# Editing a nanobody against a carrier domain-containing protein

The target, a carrier domain-containing protein: MQTLEPTDINARLVAVLEQRFGEAARALPGDADLADALPGFDSLAALEYVNAVEAAFGIEVDFVGDDVRYQFSTLDRTTEYVRERVEDQAA

The starting nanobody, numbered sequentially along its chain: EVQLVESGGGLVQAGESLRLSCAASGSTISGYVTGWYRQPPGKQREGVAAILPNGETDYAESVKGRFAISKANAKNTVYLQMNSLRPEDTAVYYCKVFRGADDYWGQGTQVTVSS

Folding the sequences together gives this model.
Amino acid sequence: MQTLEPTDINARLVAVLEQRFGEAARALPGDADLADALPGFDSLAALEYVNAVEAAFGIEVDFVGDDVRYQFSTLDRTTEYVRERVEDQAA
Amino acid sequence: EVQLVESGGGLVQAGESLRLSCAASGSTISGYVTGWYRQPPGKQREGVAAILPNGETDYAESVKGRFAISKANAKNTVYLQMNSLRPEDTAVYYCKVFRGADDYWGQGTQVTVSS
């Protein structure tokens, strides 16, 4: 079980994106729209990103209750979503 | 745990259609993203289509307009309708359930499209 500070979450998210998108993922601003900033980040790639984040953090994303495309559209939004989901599961 | 069984593959000629099925057991899949992947001969597995719990669908560019993913939650089953098949669609097709840390995969069904 890892301690999940926001900067640690962000670094791990970058690692997830780097596996598919390489160096382009490394210098993304936290508020950059991933679909605009990463060539090849289409709608199916976005779902694969969500799935990889679920695996990396051991969380289940709520596709019914949450606006997942919005929540995973930037590193900052994904960081906050992951933090909340990990805290909810820990309770 | 979830067990996934694909069916409906086979040998067809270019321009024909096939419908794949993925029957899930062990757990309900309605709340999860489910999808189809394929592994062409000598290539890495690639995403084909996905369907979200709310019914939204996403497709790889190479299959848009030809393939349609759907599901029947009452049957715990996901489908892939493949129209206007091409030789480059030849692959083993896999069903996947996105379960966070523990994704589930089927064993695959072969689709072969001859020219």

Nothing was measured; all structures and outcomes here were computed predictions.

1. D58->Y was a predicted loss for binding. In the starting design, the first parent, this CDR2 aspartate hydrogen-bonded to target S43, lay against S43, L44 and L47, and formed a salt bridge with target R69. Tyrosine removed the charge and added a bulky ring. Either might have hurt, but the mutant could not be placed reliably on the target. The parent stayed.

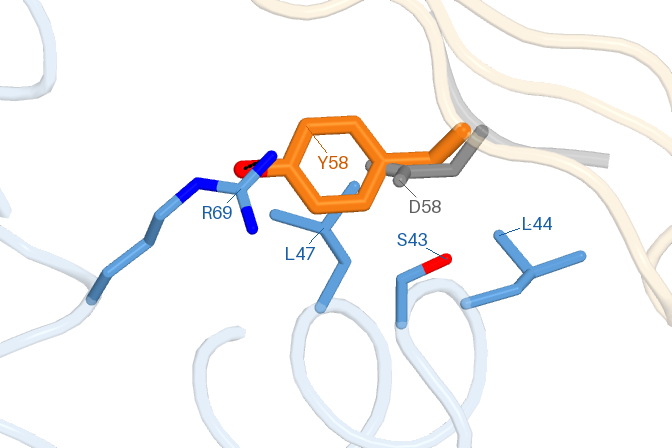
D58->Y beside target S43, L44, L47 and R69, with the old side chain gray, the new one orange and target residues blue. Dashes in these pictures mark polar contacts in a single prediction; some don't hold up in repeat predictions, and the text doesn't count them.

2. For the A101->L + D103->Y mutant, predicted binding was weaker than the parent's. In the parent's CDR3, A101 grazed target E54, A55, G58 and I59, while D103 hydrogen-bonded to target N51. Two larger side chains may have crowded this end of the target helix, but with no dependable pose, neither could be singled out. Both were dropped.

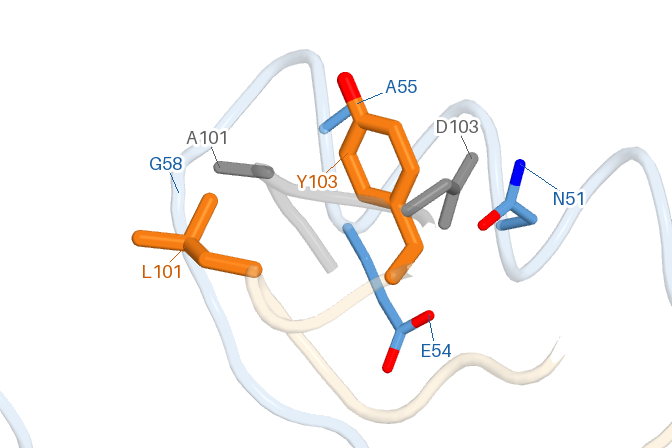
A101->L + D103->Y beside target N51, E54, A55 and G58.

3. After G100->R, modelled binding moved sharply downward from the parent's. This CDR3 glycine had lightly touched target N51, E54, A55 and I59. Although arginine might seem a good partner for the nearby glutamate, no convincing complex emerged. The loop perhaps needed glycine's small size or backbone freedom, and glycine was retained.

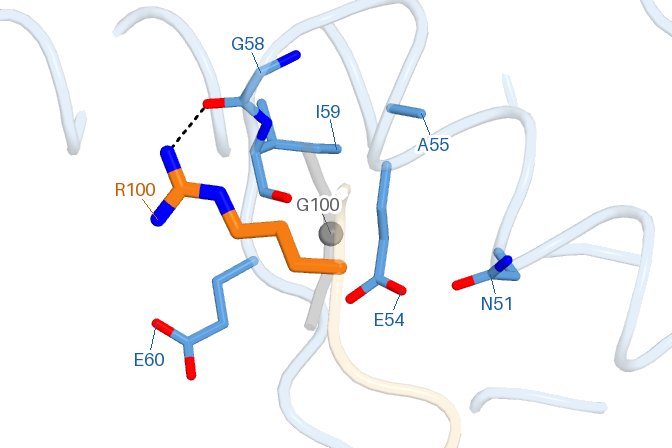
G100->R beside target N51, E54, A55, G58, I59 and E60.

4. With D103->L, the binder was predicted to grip the target better. This CDR3 position traded its hydrogen bond to target N51 for a glancing contact, but its neighbours gained: binder K96 formed a salt bridge with target E48, and binder F98 and R99 packed against target F63 and E60, respectively. Packing of binder P53 on target V64 and binder D58 on target L47 was lost. Removing a negative charge near an acidic helix plausibly let the loop settle better. This mutant became the parent.

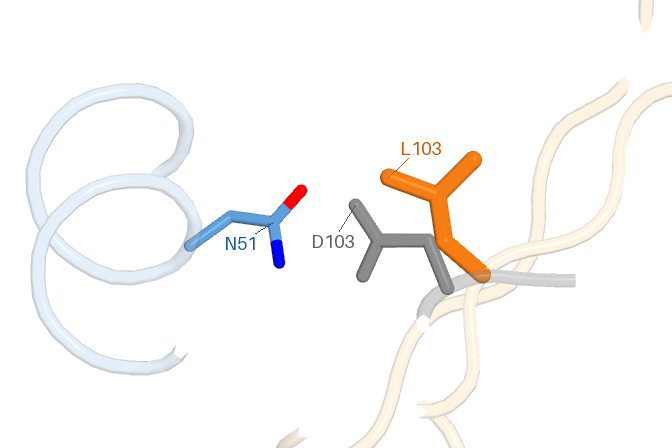
D103->L beside target N51.

5. N54->H + L103->V was binding-neutral in the prediction. In CDR2, N54 had brushed target F63 and V64, and histidine brushed only F63. In CDR3, valine skimmed target N51 just as leucine had, and the backbone of binder G100 gained a hydrogen bond to that residue. Both edited side chains made only marginal contact, which may explain the tolerance. The parent was unchanged.

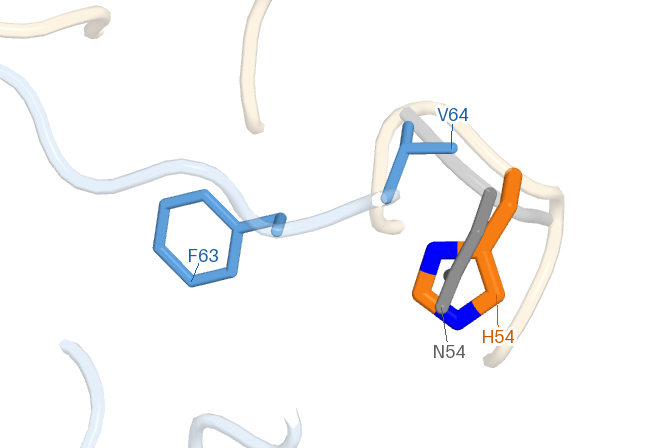
N54->H beside target F63 and V64.

6. For the F98->Y + R99->Y mutant, computed binding was far weaker than the parent's. In CDR3, F98 had rested against target N51, E54 and F63, while R99 packed and formed a salt bridge with target E60. The edits put a hydroxyl on a well-packed ring and removed a complementary charge. Either could have been costly, but the mutant's placement was too uncertain to tell. Neither was kept.

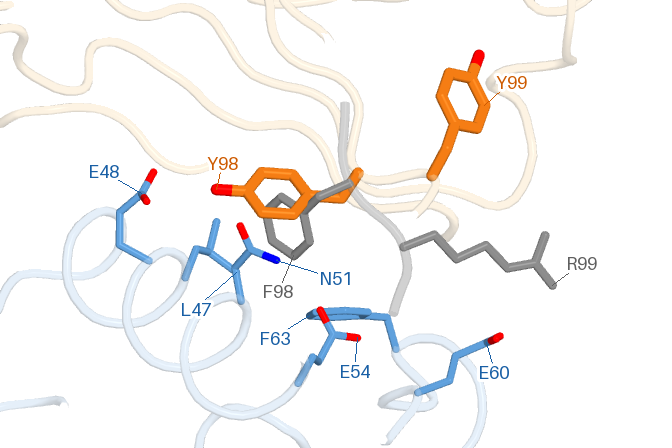
F98->Y + R99->Y laid onto the parent's pose, with target L47, E48, N51, E54, E60 and F63.

7. After A50->F + R99->K, predicted binding fell far below the parent's. A50 in CDR2 had just reached target L44 and L47, and phenylalanine may have been too large for that gap. Lysine kept the charge of binder R99 but lacked its reach and flat guanidinium group for meeting target E60. No trustworthy pose separated these possibilities, and the parent stayed.

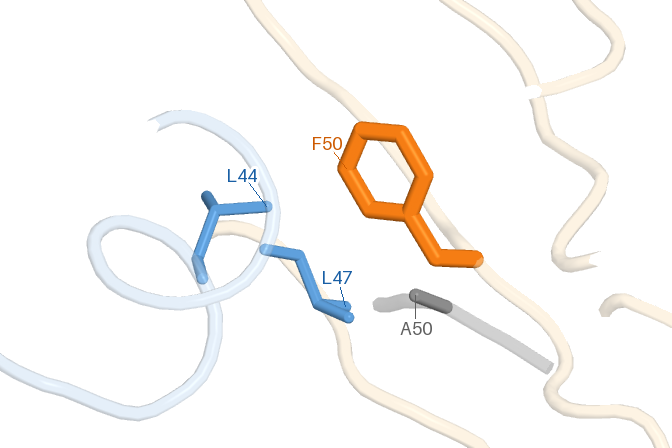
A50->F beside target L44 and L47.

8. With F98->N, the binder's modelled grip was worse. The CDR3 asparagine packed against target N51 and hydrogen-bonded to it, but gave up the ring's contacts with target E54 and F63. Binder K96 also lost its bonds to target E48 and N51, and framework Y37 stopped packing against target E48. A new hydrogen bond apparently could not replace a ring spanning the target's helix and loop. Phenylalanine was retained.

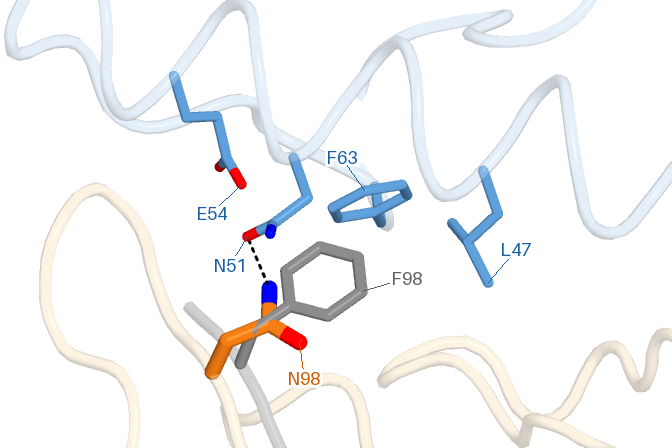
F98->N beside target L47, N51, E54 and F63.

9. A50->P + L52->M + P53->V was a large predicted loss for binding. In the parent's CDR2, A50 grazed target L44 and L47, L52 lay against target L47 and F63, and P53 also met that phenylalanine. Adding one proline and removing another may have reshaped the loop over this hydrophobic patch. The mutant had no reliable pose, so the cause stayed unresolved, and the edits were discarded.

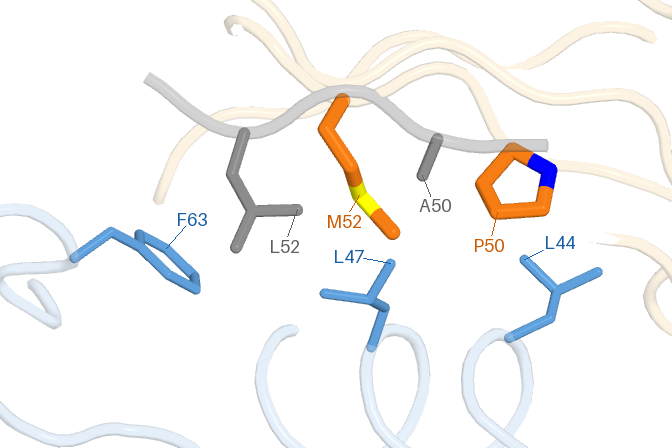
A50->P + L52->M beside target L44, L47 and F63.

10. For the P53->A + E56->K mutant, expected binding was much weaker than the parent's. In CDR2, proline's packing against target F63 dwindled to alanine's faint contact with target F63 and V64. Binder E56 had formed a salt bridge with target R69, whereas lysine scarcely reached that arginine and shared its charge. Both changes looked unfavourable, though neither was tested alone. The parent stayed.

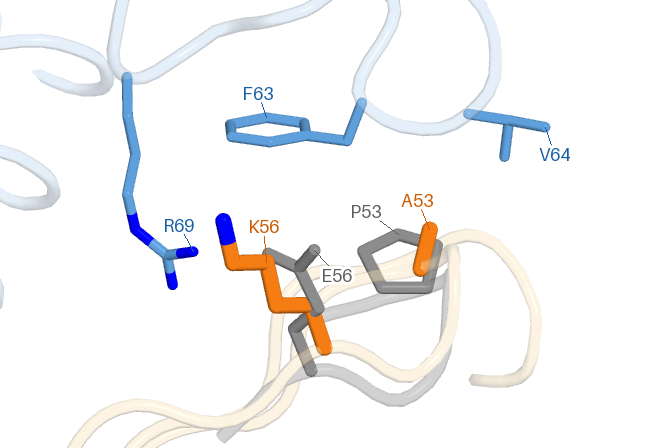
P53->A + E56->K beside target F63, V64 and R69.

11. After K96->H + F98->L + L103->K, computed binding dropped steeply from the parent's. In CDR3, K96 had bonded to target E48 and N51, F98 had packed against target N51, E54 and F63, and L103 had skimmed target N51. The shorter, mostly neutral histidine probably could not maintain the salt bridge to target E48, and leucine offered less surface than phenylalanine. Without a credible pose, blame could not be divided. None was carried forward.

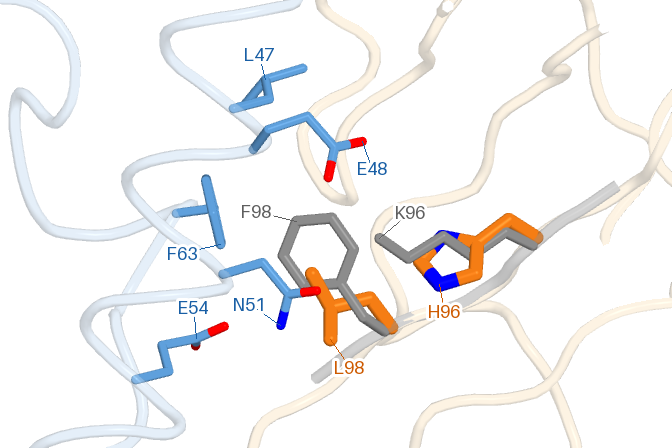
K96->H + F98->L laid onto the parent's pose, with target L47, E48, N51, E54 and F63.

12. With D58->L + A101->T, the binder was predicted to hold the target better. In CDR2, leucine gave up the hydrogen bond to target S43 and the salt bridge with target R69, but extended its packing from S43 to target L44 and L47. In CDR3, threonine packed against target G58, where alanine had made no lasting contact. Binder V33 also gained contact with target L47. Fuller hydrophobic coverage may have outweighed the lost polar bonds, though neither edit earned sole credit. This mutant became the parent.

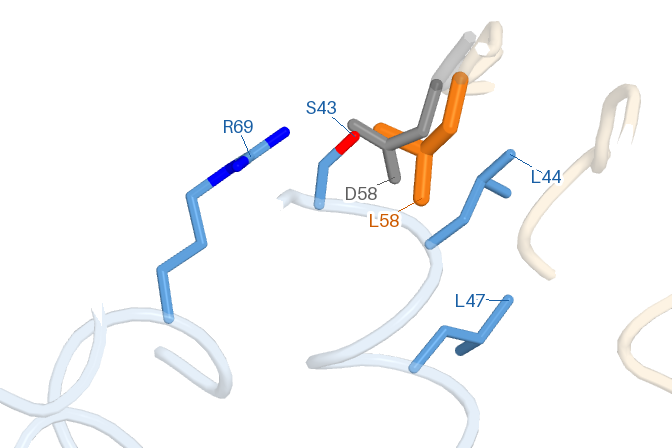
D58->L beside target S43, L44, L47 and R69.

13. L52->T + L58->W + G100->T was a large loss for modelled binding. In CDR2, T52 kept target F63 but lost L47, while W58 left target L44 and added A46 and R69. In CDR3, T100 packed against target E60, replacing glycine's backbone hydrogen bond to target E54. Binder N54 gained a hydrogen bond to the backbone of target F63, but binder K96 lost target N51, and binder F98 lost target L47 and E54. Together the edits seemingly loosened the hold on the helix, and they were dropped.

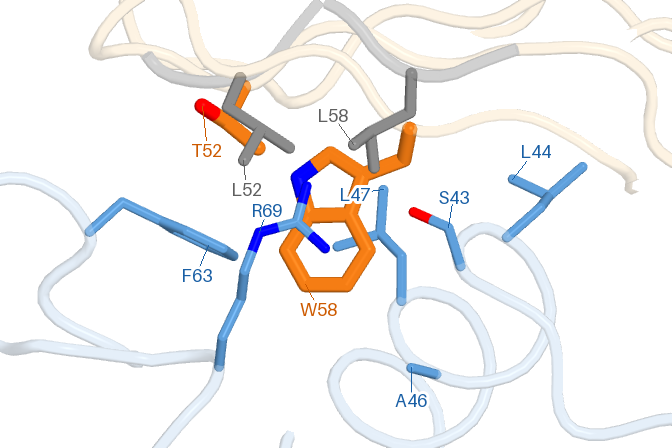
L52->T + L58->W beside target S43, L44, A46, L47, F63 and R69.

14. For the G31->S + D102->E + L103->N mutant, predicted binding was stronger than the parent's. Positions 31 in CDR1 and 102 in CDR3 made no persistent target contact before or after. Binder N103 hydrogen-bonded to target N51, as the original aspartate had, but without its negative charge. That was a plausible source of the gain, although the edit was not isolated. Binder R99 lost its salt bridge with target E60 but still packed there. This mutant became the parent.

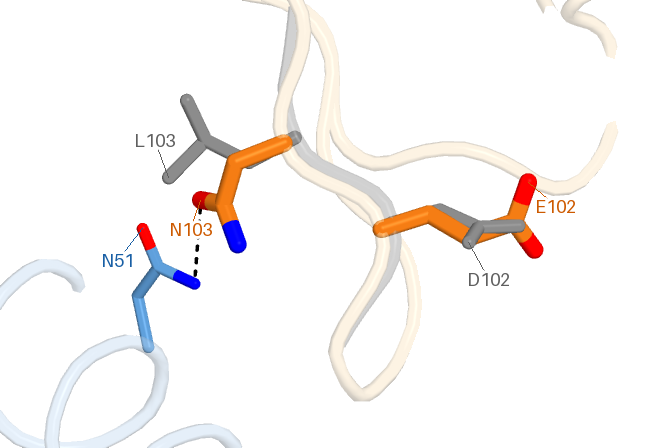
D102->E + L103->N shown with target N51.

15. After R99->F, modelled binding moved far below the parent's. The CDR3 arginine had lain against target E60, whereas phenylalanine found no stable partner. Binder L52 lost target L47 and F63, binder P53 also lost F63, and binder E61 came near the like-charged target D42. Such distant changes suggested that the whole binder had shifted, perhaps because arginine helped orient it. Arginine was retained.

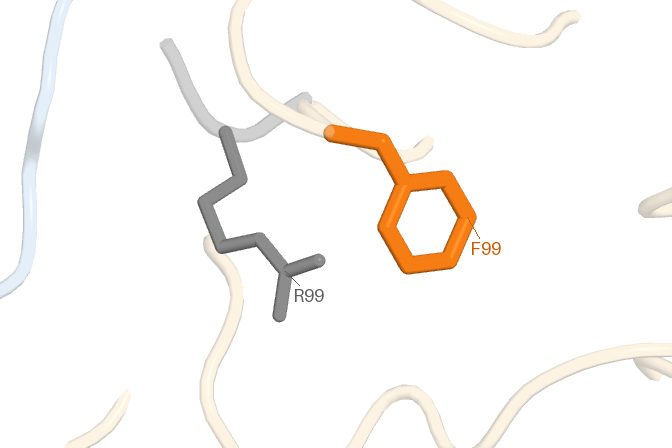
R99->F with the parent laid onto the mutant's pose and no target residue near enough to draw.

16. With V33->I, the binder's predicted grip was much worse. This CDR1 position packed against target L47 and F63 both before and after, so its own contacts did not explain the result. Elsewhere, binder P53 lost target F63, and binder F98 lost target E54. The extra carbon may have wedged apart an already snug interface. The parent stayed.

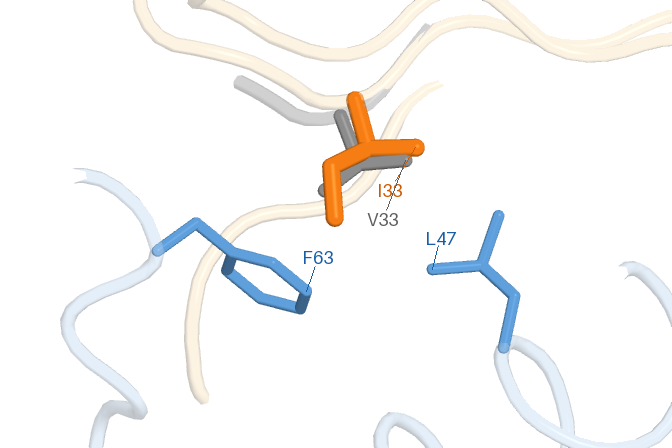
V33->I beside target L47 and F63.

The best design overall was mutant 14, predicted to bind far better than the start, with a confidently modelled interface. It carried G31->S + D58->L + A101->T + D102->E + D103->N.

Its sequence: EVQLVESGGGLVQAGESLRLSCAASGSTISSYVTGWYRQPPGKQREGVAAILPNGETLYAESVKGRFAISKANAKNTVYLQMNSLRPEDTAVYYCKVFRGTENYWGQGTQVTVSS

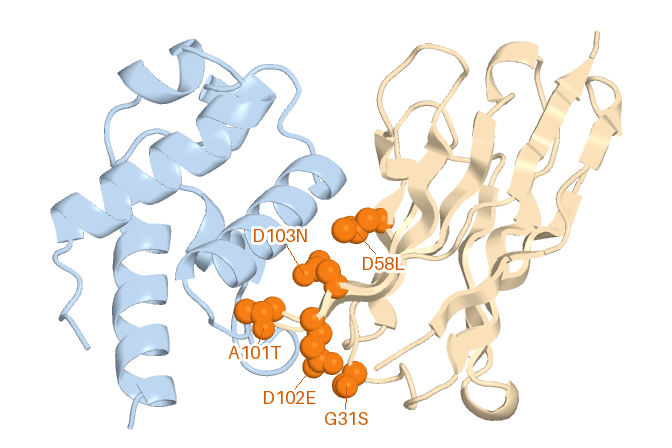
The final complex, with the target pale blue, the binder pale orange and side chains that differ from the start as orange spheres.

The predictions favoured a closely fitted hydrophobic centre, with binder V33, L52 and F98 covering target L47 and F63, binder P53 against target F63, and binder L58 over target S43, L44 and L47. Around it, they favoured polar partners: acidic E56 for target R69, K96 and neutral N103 for target N51, and arginine at binder position 99 for target E60. Binder G100 offered its backbone to target E54, and the modestly sized T101 met target G58.

They disfavoured aspartate at binder position 103, enlarging V33 or G100, and replacing F98 or R99. An aromatic residue at binder position 58 also fared poorly. Changes at binder A50, L52, P53, E56 and K96 lost ground only in combinations, making those warnings less certain. Overall, the predictions favoured covering the target's hydrophobic patch without overfilling it, and meeting target N51 with hydrogen bonds that brought no negative charge.